# Designing a minibinder for a cupin-superfamily protein

The target is a predicted enzyme of the cupin superfamily from Serpentinimonas maccroryi, or possibly one domain of it.

Target sequence: MSEHDLFRFGPLPSGEPELSRPRRDRRIAGLPLRQTWDLLDAPLQGARTFSTGLWRCEVGEWAIAFGPTEREVFTVLEGRCRIRRDDGSHVEAGPGQTIHIPPGFTGSFQVLEAVLKVYVIVE

Starting binder: SVLEQVRRMTTNQLMRLYRQILREARELRGEPETDSEHDILTPAQAALLLGGGGSDERRRRHHLRVLRAVRRVFEERGNTASVAAVDAALREVA

Predicted starting complex, target first:
């Protein structure tokens, strides 16, 4: 996929995903398998990057920490998740709902029902 | 060699490697360690970054070496936007 292409993807992923699980020291619950179909990584000005793709994740929870210029917007296509703040509050999303995670965010990603999401990340 | 390995990567793989190097370099300077749900590398990319073991200075030099190889491959492919991004990264990491 070239950053210069006009393309469409989703709602279902195709091809082989890259697999991961949360690092042991960041796991809060479960041992969720994460599947990433990273469709585009492109440069932005000033050593920044743009990425977009599809992602699946099993039920579980792990700590997240975003960099000072890292921002994510994602829309849930299947399942249900919460982004939990350090103070214990959260924002929840199910199918059709979108979450914004701001730069510098610390908290957790909690998957309540196995998730499929489309994401855009700048960093 | 690093350059030979980098030449085998797709543009998306190169951008992921570049992004991961930036994160590691920033962490090395004392920025908080980051972990978003999407940060995975192929085994080949992970092996490239493991070559930077040891002192912080050796790791920084290794990051620069990989970034220079990535820059060269983007340049060979005529990807001027990515070359500019890597040049900014080289200034940041140096």
């Amino acid at each position: 996929m070239s950053e210069h292409d006009l393309f469409r993807f989703g709602p279902l992923p195709s091809g082989e995903p890259e697999l991961s699980r949360p690092r042991r020291d960041r796991r809060i619950a479960g041992l969720p398998l994460r599947q990433t179909w990273d469709l585009l990584d492109a440069p932005l000005q000033g050593a920044r990057t743009f990425s977009t793709g599809l992602w699946r994740c099993e039920v579980g929870e792990w700590a997240i920490a975003f960099g000072p210029t890292e921002r994510e917007v994602f829309t849930v296509l299947e399942g249900r998740c919460r982004i939990r703040r350090d103070d214990g509050s959260h924002v929840e999303a199910g199918p059709g709902q979108t979450i914004h995670i701001p730069p510098g965010f610390t908290g957790s990603f909690q998957v309540l029902e196995a998730v499929l999401k489309v994401y855009v990340i700048v960093e | 060699s690093v350059l030979e390995q980098v030449r085998r990567m797709t543009t998306n793989q190169l951008m992921r490697l570049y992004r991961q190097i930036l994160r590691e370099a920033r962490e090395l300077r004392g920025e908080p360690e980051t972990d978003s749900e999407h940060d995975i590398l192929t085994p080949a990319q992970a092996a490239l970054l493991l070559g930077g073991g040891g002192s912080d200075e050796r790791r920084r030099r290794h990051h620069l070496r990989v970034l220079r190889a990535v820059r060269r491959v983007f340049e060979e492919r005529g990807n001027t936007a990515s070359v500019a991004a890597v040049d900014a990264a080289l200034r940041e990491v140096a």

Every structure and outcome below is a computed prediction, plausible but never checked by measurement.

## D56S/R65E/S82A

Does D56S/R65E/S82A leave the binder's predicted affinity intact? Yes, it stays about the same. Binder positions 56 and 65, in the fourth helix, make no lasting contact with the target before or after. Position 82, in the fifth helix, only grazes target P43 as either serine or alanine. The starting design remains the current lead.

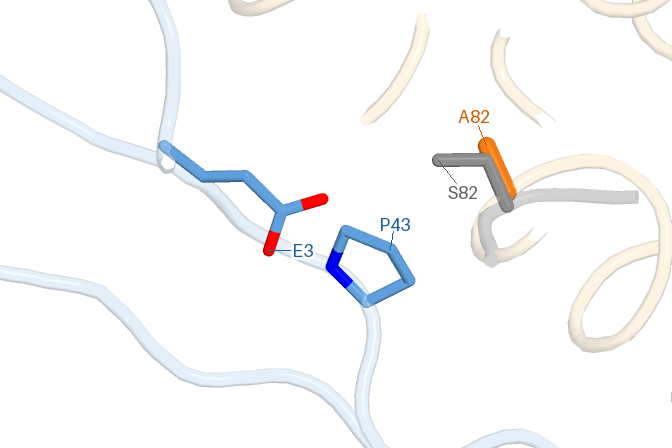
S82A near target E3 and P43, with the old side chain gray, the new one orange and target residues blue. Throughout, dashed lines are the polar contacts of just the one model drawn; the text follows the consensus of the predictions, so the two can differ.

## T34A/S82A

Is the T34A/S82A variant expected to bind worse? Yes, worse, and it cannot be placed reliably on the target. Binder T34 sits in a loop, brushing target A65, F66, G67 and E70. Alanine removes its hydroxyl and its branching, which might help shape that loop. S82A has just appeared in a neutral variant, so suspicion leans toward T34A, though it is not tested alone. Neither is kept.

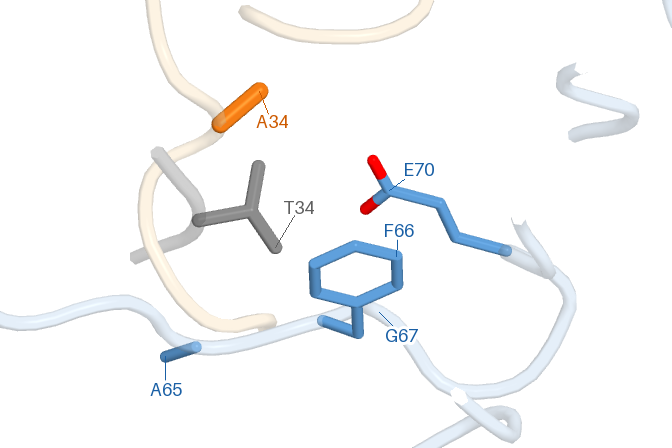
T34A beside target A65, F66, G67 and E70.

## S36D/E37K

Should S36D/E37K go into the affinity-maturation round? No, it is predicted to undermine binding severely, leaving no trustworthy bound structure. In the current lead's loop, S36 rests against target F66 and hydrogen-bonds to target E70. Binder E37 lies against target W55, W62 and F109 and forms a salt bridge with K117. Aspartate would face an acidic residue and lysine a basic one, so either mutation could introduce repulsion.

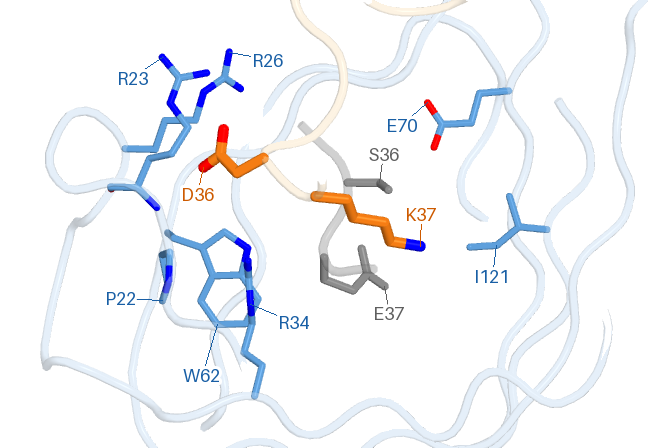
S36D/E37K laid onto the earlier design's pose, near target R34, W62, E70 and I121.

## M9L

Is M9L worth synthesizing if the goal is tighter binding? No, it is predicted to bind far worse, with no dependable placement on the target. Binder M9 is a loop residue without a persistent target contact, so the contacts do not explain why such a conservative swap costs so much. Methionine stays.

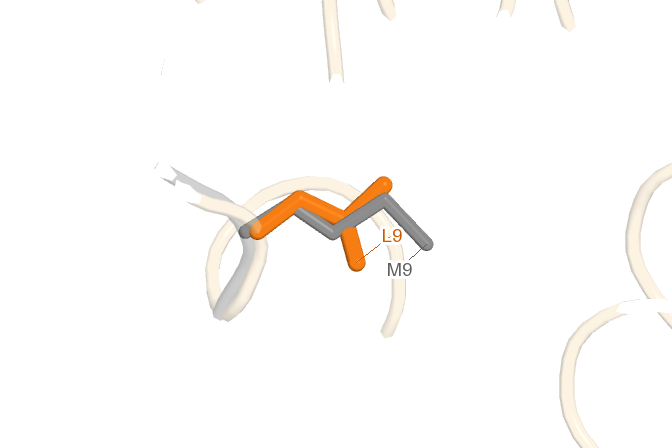
M9L laid onto the earlier design's pose, with no target residue close enough to draw.

## R19Y/E33W

Does R19Y/E33W preserve the modelled affinity? No, it drops sharply and the binding mode becomes uncertain. Binder R19, in the second helix, forms a salt bridge with target D41, hydrogen-bonds to S51 and touches T49 and E123. Binder E33, in the loop, pairs with target R23 and R26. Each mutation trades a complementary charge for a bulky aromatic ring, and either or both could be responsible.

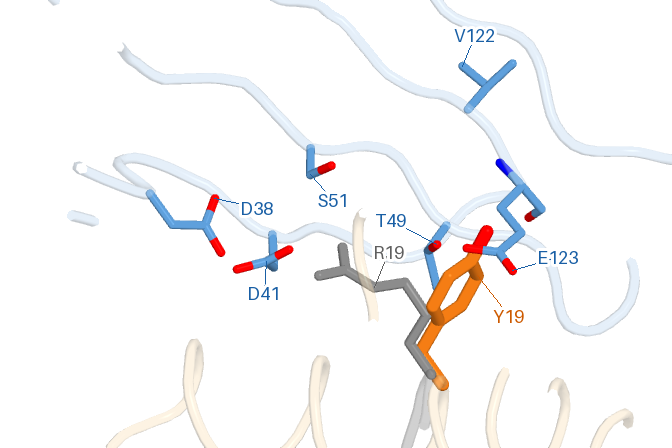
R19Y laid onto the earlier design's pose, near target D41, T49, S51 and E123.

## R16K/Y18L

Is R16K/Y18L predicted to weaken binding? Yes, greatly, and no convincing complex emerges. On the binder's second helix, R16 forms salt bridges with target E18, D38 and D41, while Y18 covers target A47 and T49. Lysine keeps the charge but lacks arginine's broad guanidinium group for spanning carboxylates, and leucine lacks tyrosine's flat ring. Either loss could matter, and both original residues stay.

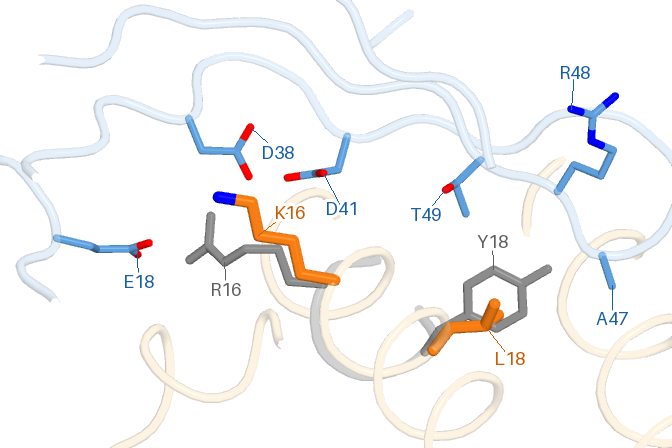
R16K/Y18L laid onto the earlier design's pose, near target E18, D38, D41, A47 and T49.

## S36G

Does S36G belong in affinity maturation? No, predicted binding suffers badly and the binder has no settled position. Glycine removes the side chain that meets target F66 and E70, and it makes the backbone more flexible. This time the mutation stands alone. Together with the aspartate variant, it suggests the site suits a small, neutral hydrogen-bond donor.

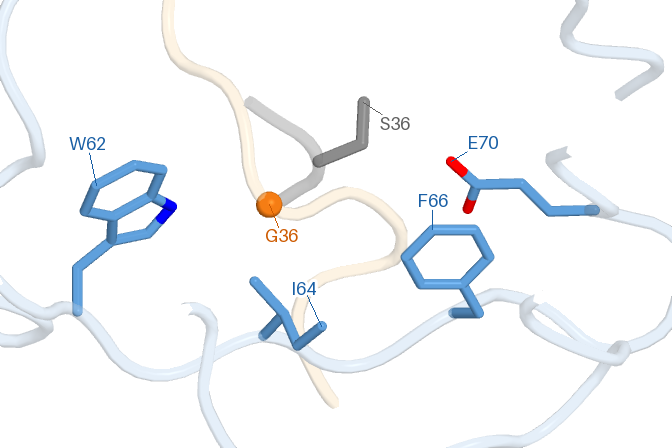
S36G beside target W62, I64, F66 and E70.

## T11N/I40V

Is T11N/I40V worth making for tighter binding? Likely yes, since predicted binding improves. Binder position 11, in the second helix, stays out of steady contact. In the loop, I40 touches target E18 and T36, and the shorter V40 touches E18 and S20. Binder H38 now also leans against target K117, although binder M15 loses target A42 and binder D39 approaches the like-charged target E123.

Valine may fit this strand surface more comfortably, but the gain belongs to the pair. This variant becomes the current lead.

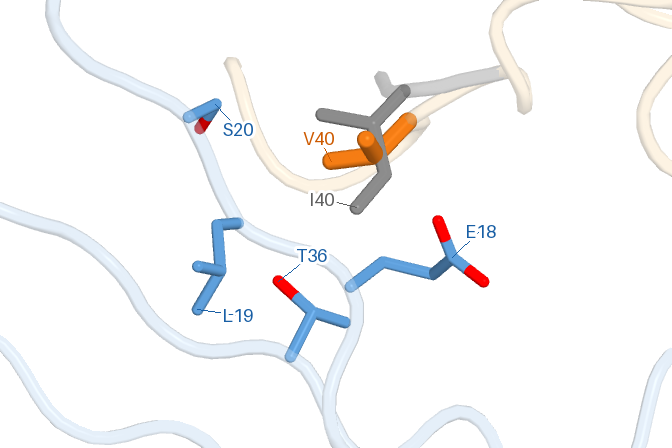
I40V against target E18, L19, S20 and T36.

## E24D

Does E24D leave predicted affinity unchanged? No, it actually increases. Binder position 24, in the second helix, has no steady target contact with either acidic side chain. The only interface change is that binder L22 loses touch with target A47, which does not account for the gain. E24D joins the current lead.

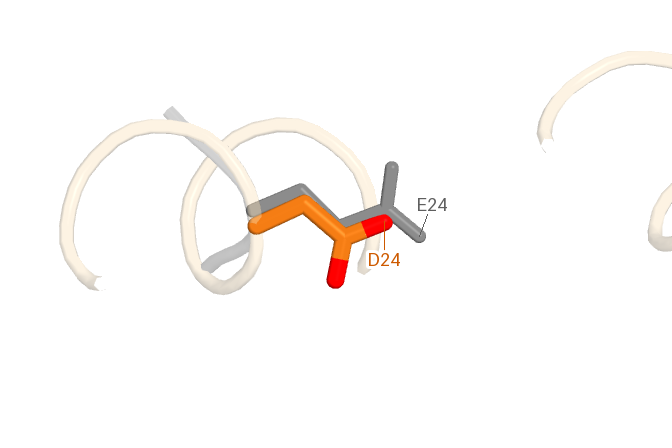
E24D, with no target residue close enough to draw.

## E37R/D39R

Is the E37R/D39R variant expected to bind worse? Yes, far worse. Binder E37 sits near target E72 and binder D39 near target E123, and reversing their charges removes those like-charge pairings. But R37 gives up target W55, W62 and the K117 salt bridge, touching only I121, while R39 finds no lasting partner.

Binder N12 and R19 also lose hydrogen bonds to target L39 and T49, despite some new contacts elsewhere. Leaving the aromatic pocket plausibly costs more than the charge relief returns. The current lead stands.

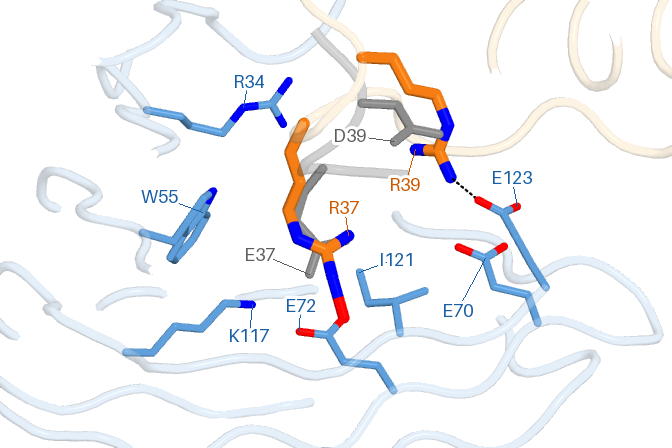
E37R/D39R near target W55, E72, K117, I121 and E123.

## R26F/D35W

Should R26F/D35W go forward into maturation? No, it looks very damaging to predicted binding, and the complex cannot be modelled with confidence. The binder's R26, in the second helix, only skims target A47. Binder D35 lies against the target's own R26 and makes a backbone-to-backbone hydrogen bond with target A65. Tryptophan could crowd that close approach, though the phenylalanine may also contribute.

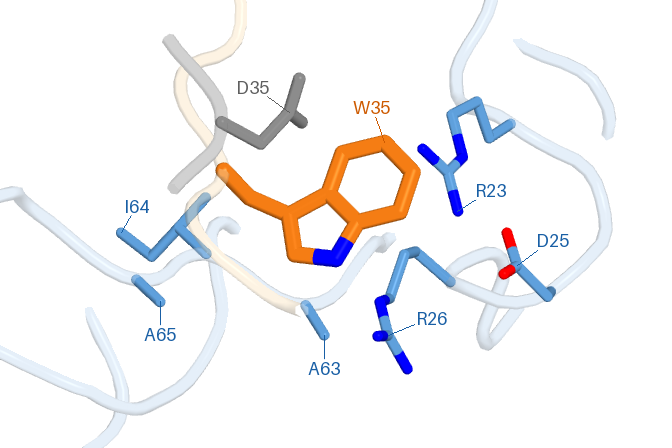
D35W near target R23, R26, I64 and A65.

## Y18F/E33P/D56P

Is Y18F/E33P/D56P worth synthesizing for tighter binding? Probably, as the prediction improves. Binder F18 loses tyrosine's hydrogen bond to the target A47 backbone but keeps its ring against A47 and T49. Binder P33 gives up salt bridges with target R23 and R26, escapes a like-charge pairing with D25, and only brushes R26 and A65. Binder position 56 stays off the interface, and binder R19 stops resting against target T49.

Proline might stiffen the loop helpfully, but no mutation can be credited individually. The hydroxyl at 18 and the charge at 33 are dispensable in this combination. All three mutations enter the current lead.

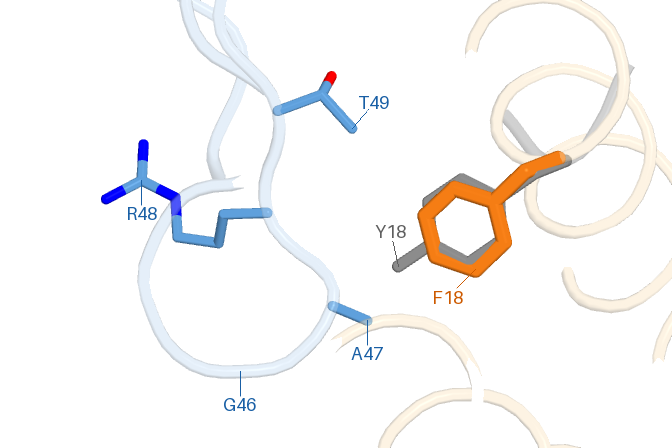
Y18F over target G46, A47, R48 and T49.

## T34A/V40P

Does T34A/V40P keep the computed affinity intact? No, it drops. Binder P40 touches target E18 and T36, just as V40 does in the current lead, and position 34 stays in light contact around target A65 and G67. Binder R23 even fits closer against target E123, so the contacts offer little explanation. Both variants containing T34A have fared worse, though proline could also strain the loop here. Neither mutation is kept.

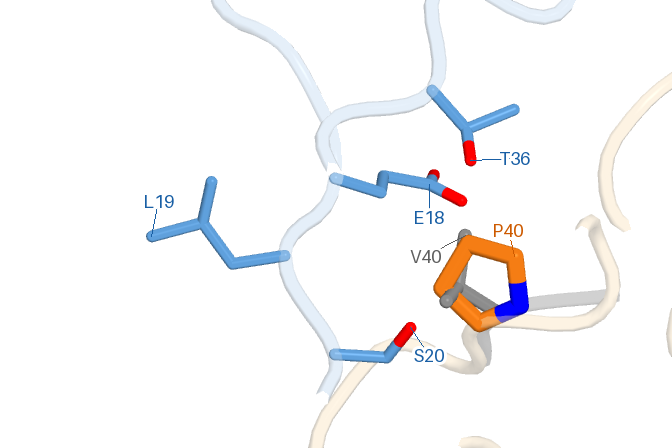
V40P against target E18, L19, S20 and T36.

## R23M/D35I

Is R23M/D35I predicted to bind worse? Yes, much worse, with no reliable bound arrangement. Methionine cannot form the salt bridge that binder R23 makes from the second helix to target E123. Isoleucine puts a branched hydrophobic group where binder D35 meets target R26 and A65. Both replacements of D35 accompany large losses, hinting that a small acidic residue suits it, but each comes with a second mutation.

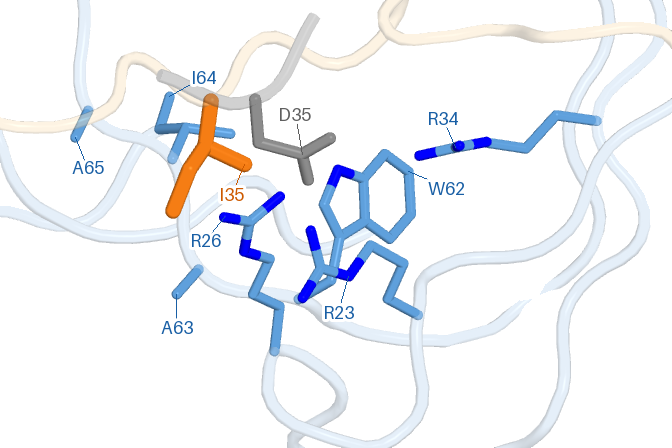
D35I near target R23, R26, R34 and A65.

## V40N/A85L

Should V40N/A85L be included in maturation? No, it is predicted to weaken binding. Binder N40 trades valine's contact with target E18 for hydrogen bonds to S20 and T36. In the fifth helix, A85 only grazes target P43, G46 and A47, whereas L85 presses against P43, A47, R48 and T49. Binder N12 shifts from target L39 and L40 toward D38 and D41, and binder M15 regains target A42.

The added contacts bring no net benefit. Burying a polar amide may be costly, or leucine may nudge the helices out of place.

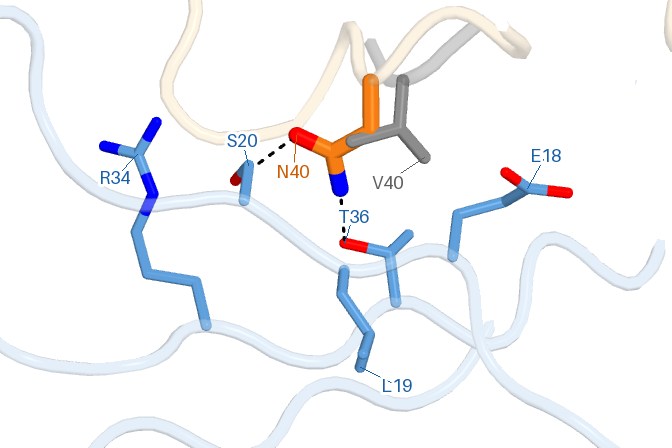
V40N near target E18, S20, R34 and T36.

## I21T/S82A

Is I21T/S82A worth making in pursuit of tighter binding? Likely so, with better binding predicted. Binder position 21, in the second helix, has no steady target contact either way. Binder A82 now settles against target P43, which serine only grazed. Binder N12 gains a hydrogen bond to the target D38 backbone and contact with D41, and binder M15 reaches target A42.

A methyl group suits proline's nonpolar ring, but S82A brought no gain in its earlier combinations, so it cannot take sole credit. The pair joins the current lead.

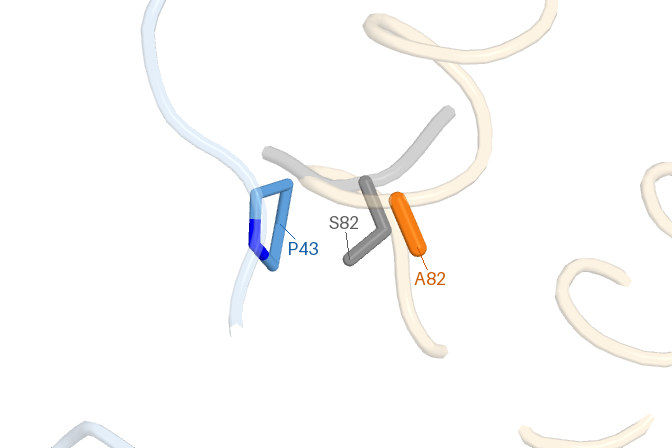
S82A next to target P43.

## M15Y/E37V

Does M15Y/E37V leave the expected affinity intact? No, it falls. In the second helix, binder Y15 touches the same target residues as methionine: D41, A42, P43 and T49. Binder V37 keeps target W55 and W62 and picks up R34, but loses F109 and the K117 salt bridge. Binder N12 also lets go of target D41, and binder R19 of target E123.

Every replacement of E37 removes its negative charge and comes with a loss, consistent with a need to pair with K117. The bulkier tyrosine may share the blame, and neither mutation is kept.

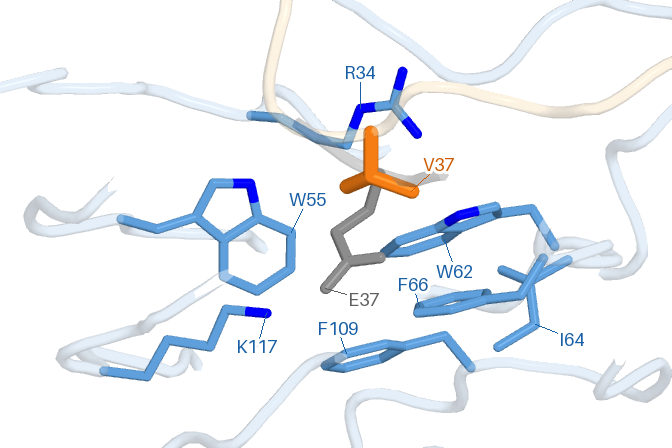
E37V among target R34, W55, W62, F109 and K117.

## What this target wants from a binder

The best design carries T11N/Y18F/I21T/E24D/E33P/I40V/D56P/S82A. It is predicted to bind far better than the start, with a confidently modelled interface.

Final binder: SVLEQVRRMTNNQLMRLFRQTLRDARELRGEPPTDSEHDVLTPAQAALLLGGGGSPERRRRHHLRVLRAVRRVFEERGNTAAVAAVDAALREVA

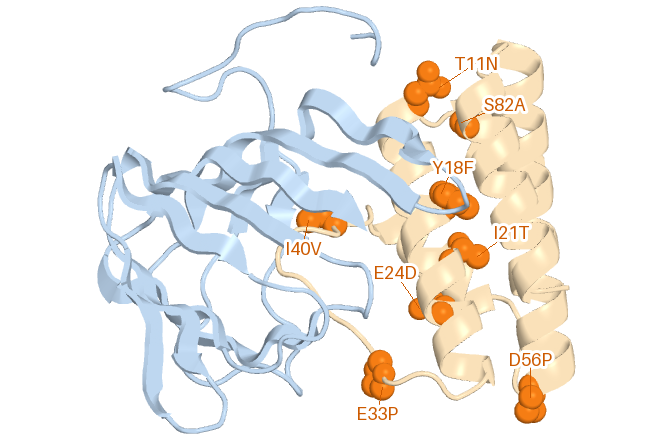
The final complex, with the target pale blue, the binder pale orange and side chains that differ from the start as orange spheres.

On the binder's second helix, the predictions favor arginines at 16, 19 and 23, facing the acidic target residues E18, D38, D41 and E123. Beside them, binder N12 hydrogen-bonds to the target backbone, while M15 and an aromatic ring at 18 cover the patch around target P43, A47 and T49. Small alanines at binder positions 82 and 88 meet that patch from the fifth helix.

In the loop, they favor keeping binder residues 34 to 38. T34 rests on target G67, D35 pairs with R26 and the A65 backbone, and S36 hydrogen-bonds to E70. Binder E37 and H38 reach into the aromatic pocket around target W55 and engage K117. A compact valine serves at binder position 40.

The predictions argue against glycine at binder position 36 and leucine at 9. Less directly, since these mutations come in pairs, they discourage alanine at 34, bulky hydrophobics at 35, removing the charge at 37 and replacing the interface arginines. The favored changes lie at the edge of the interface or away from it, leaving its polar core in place.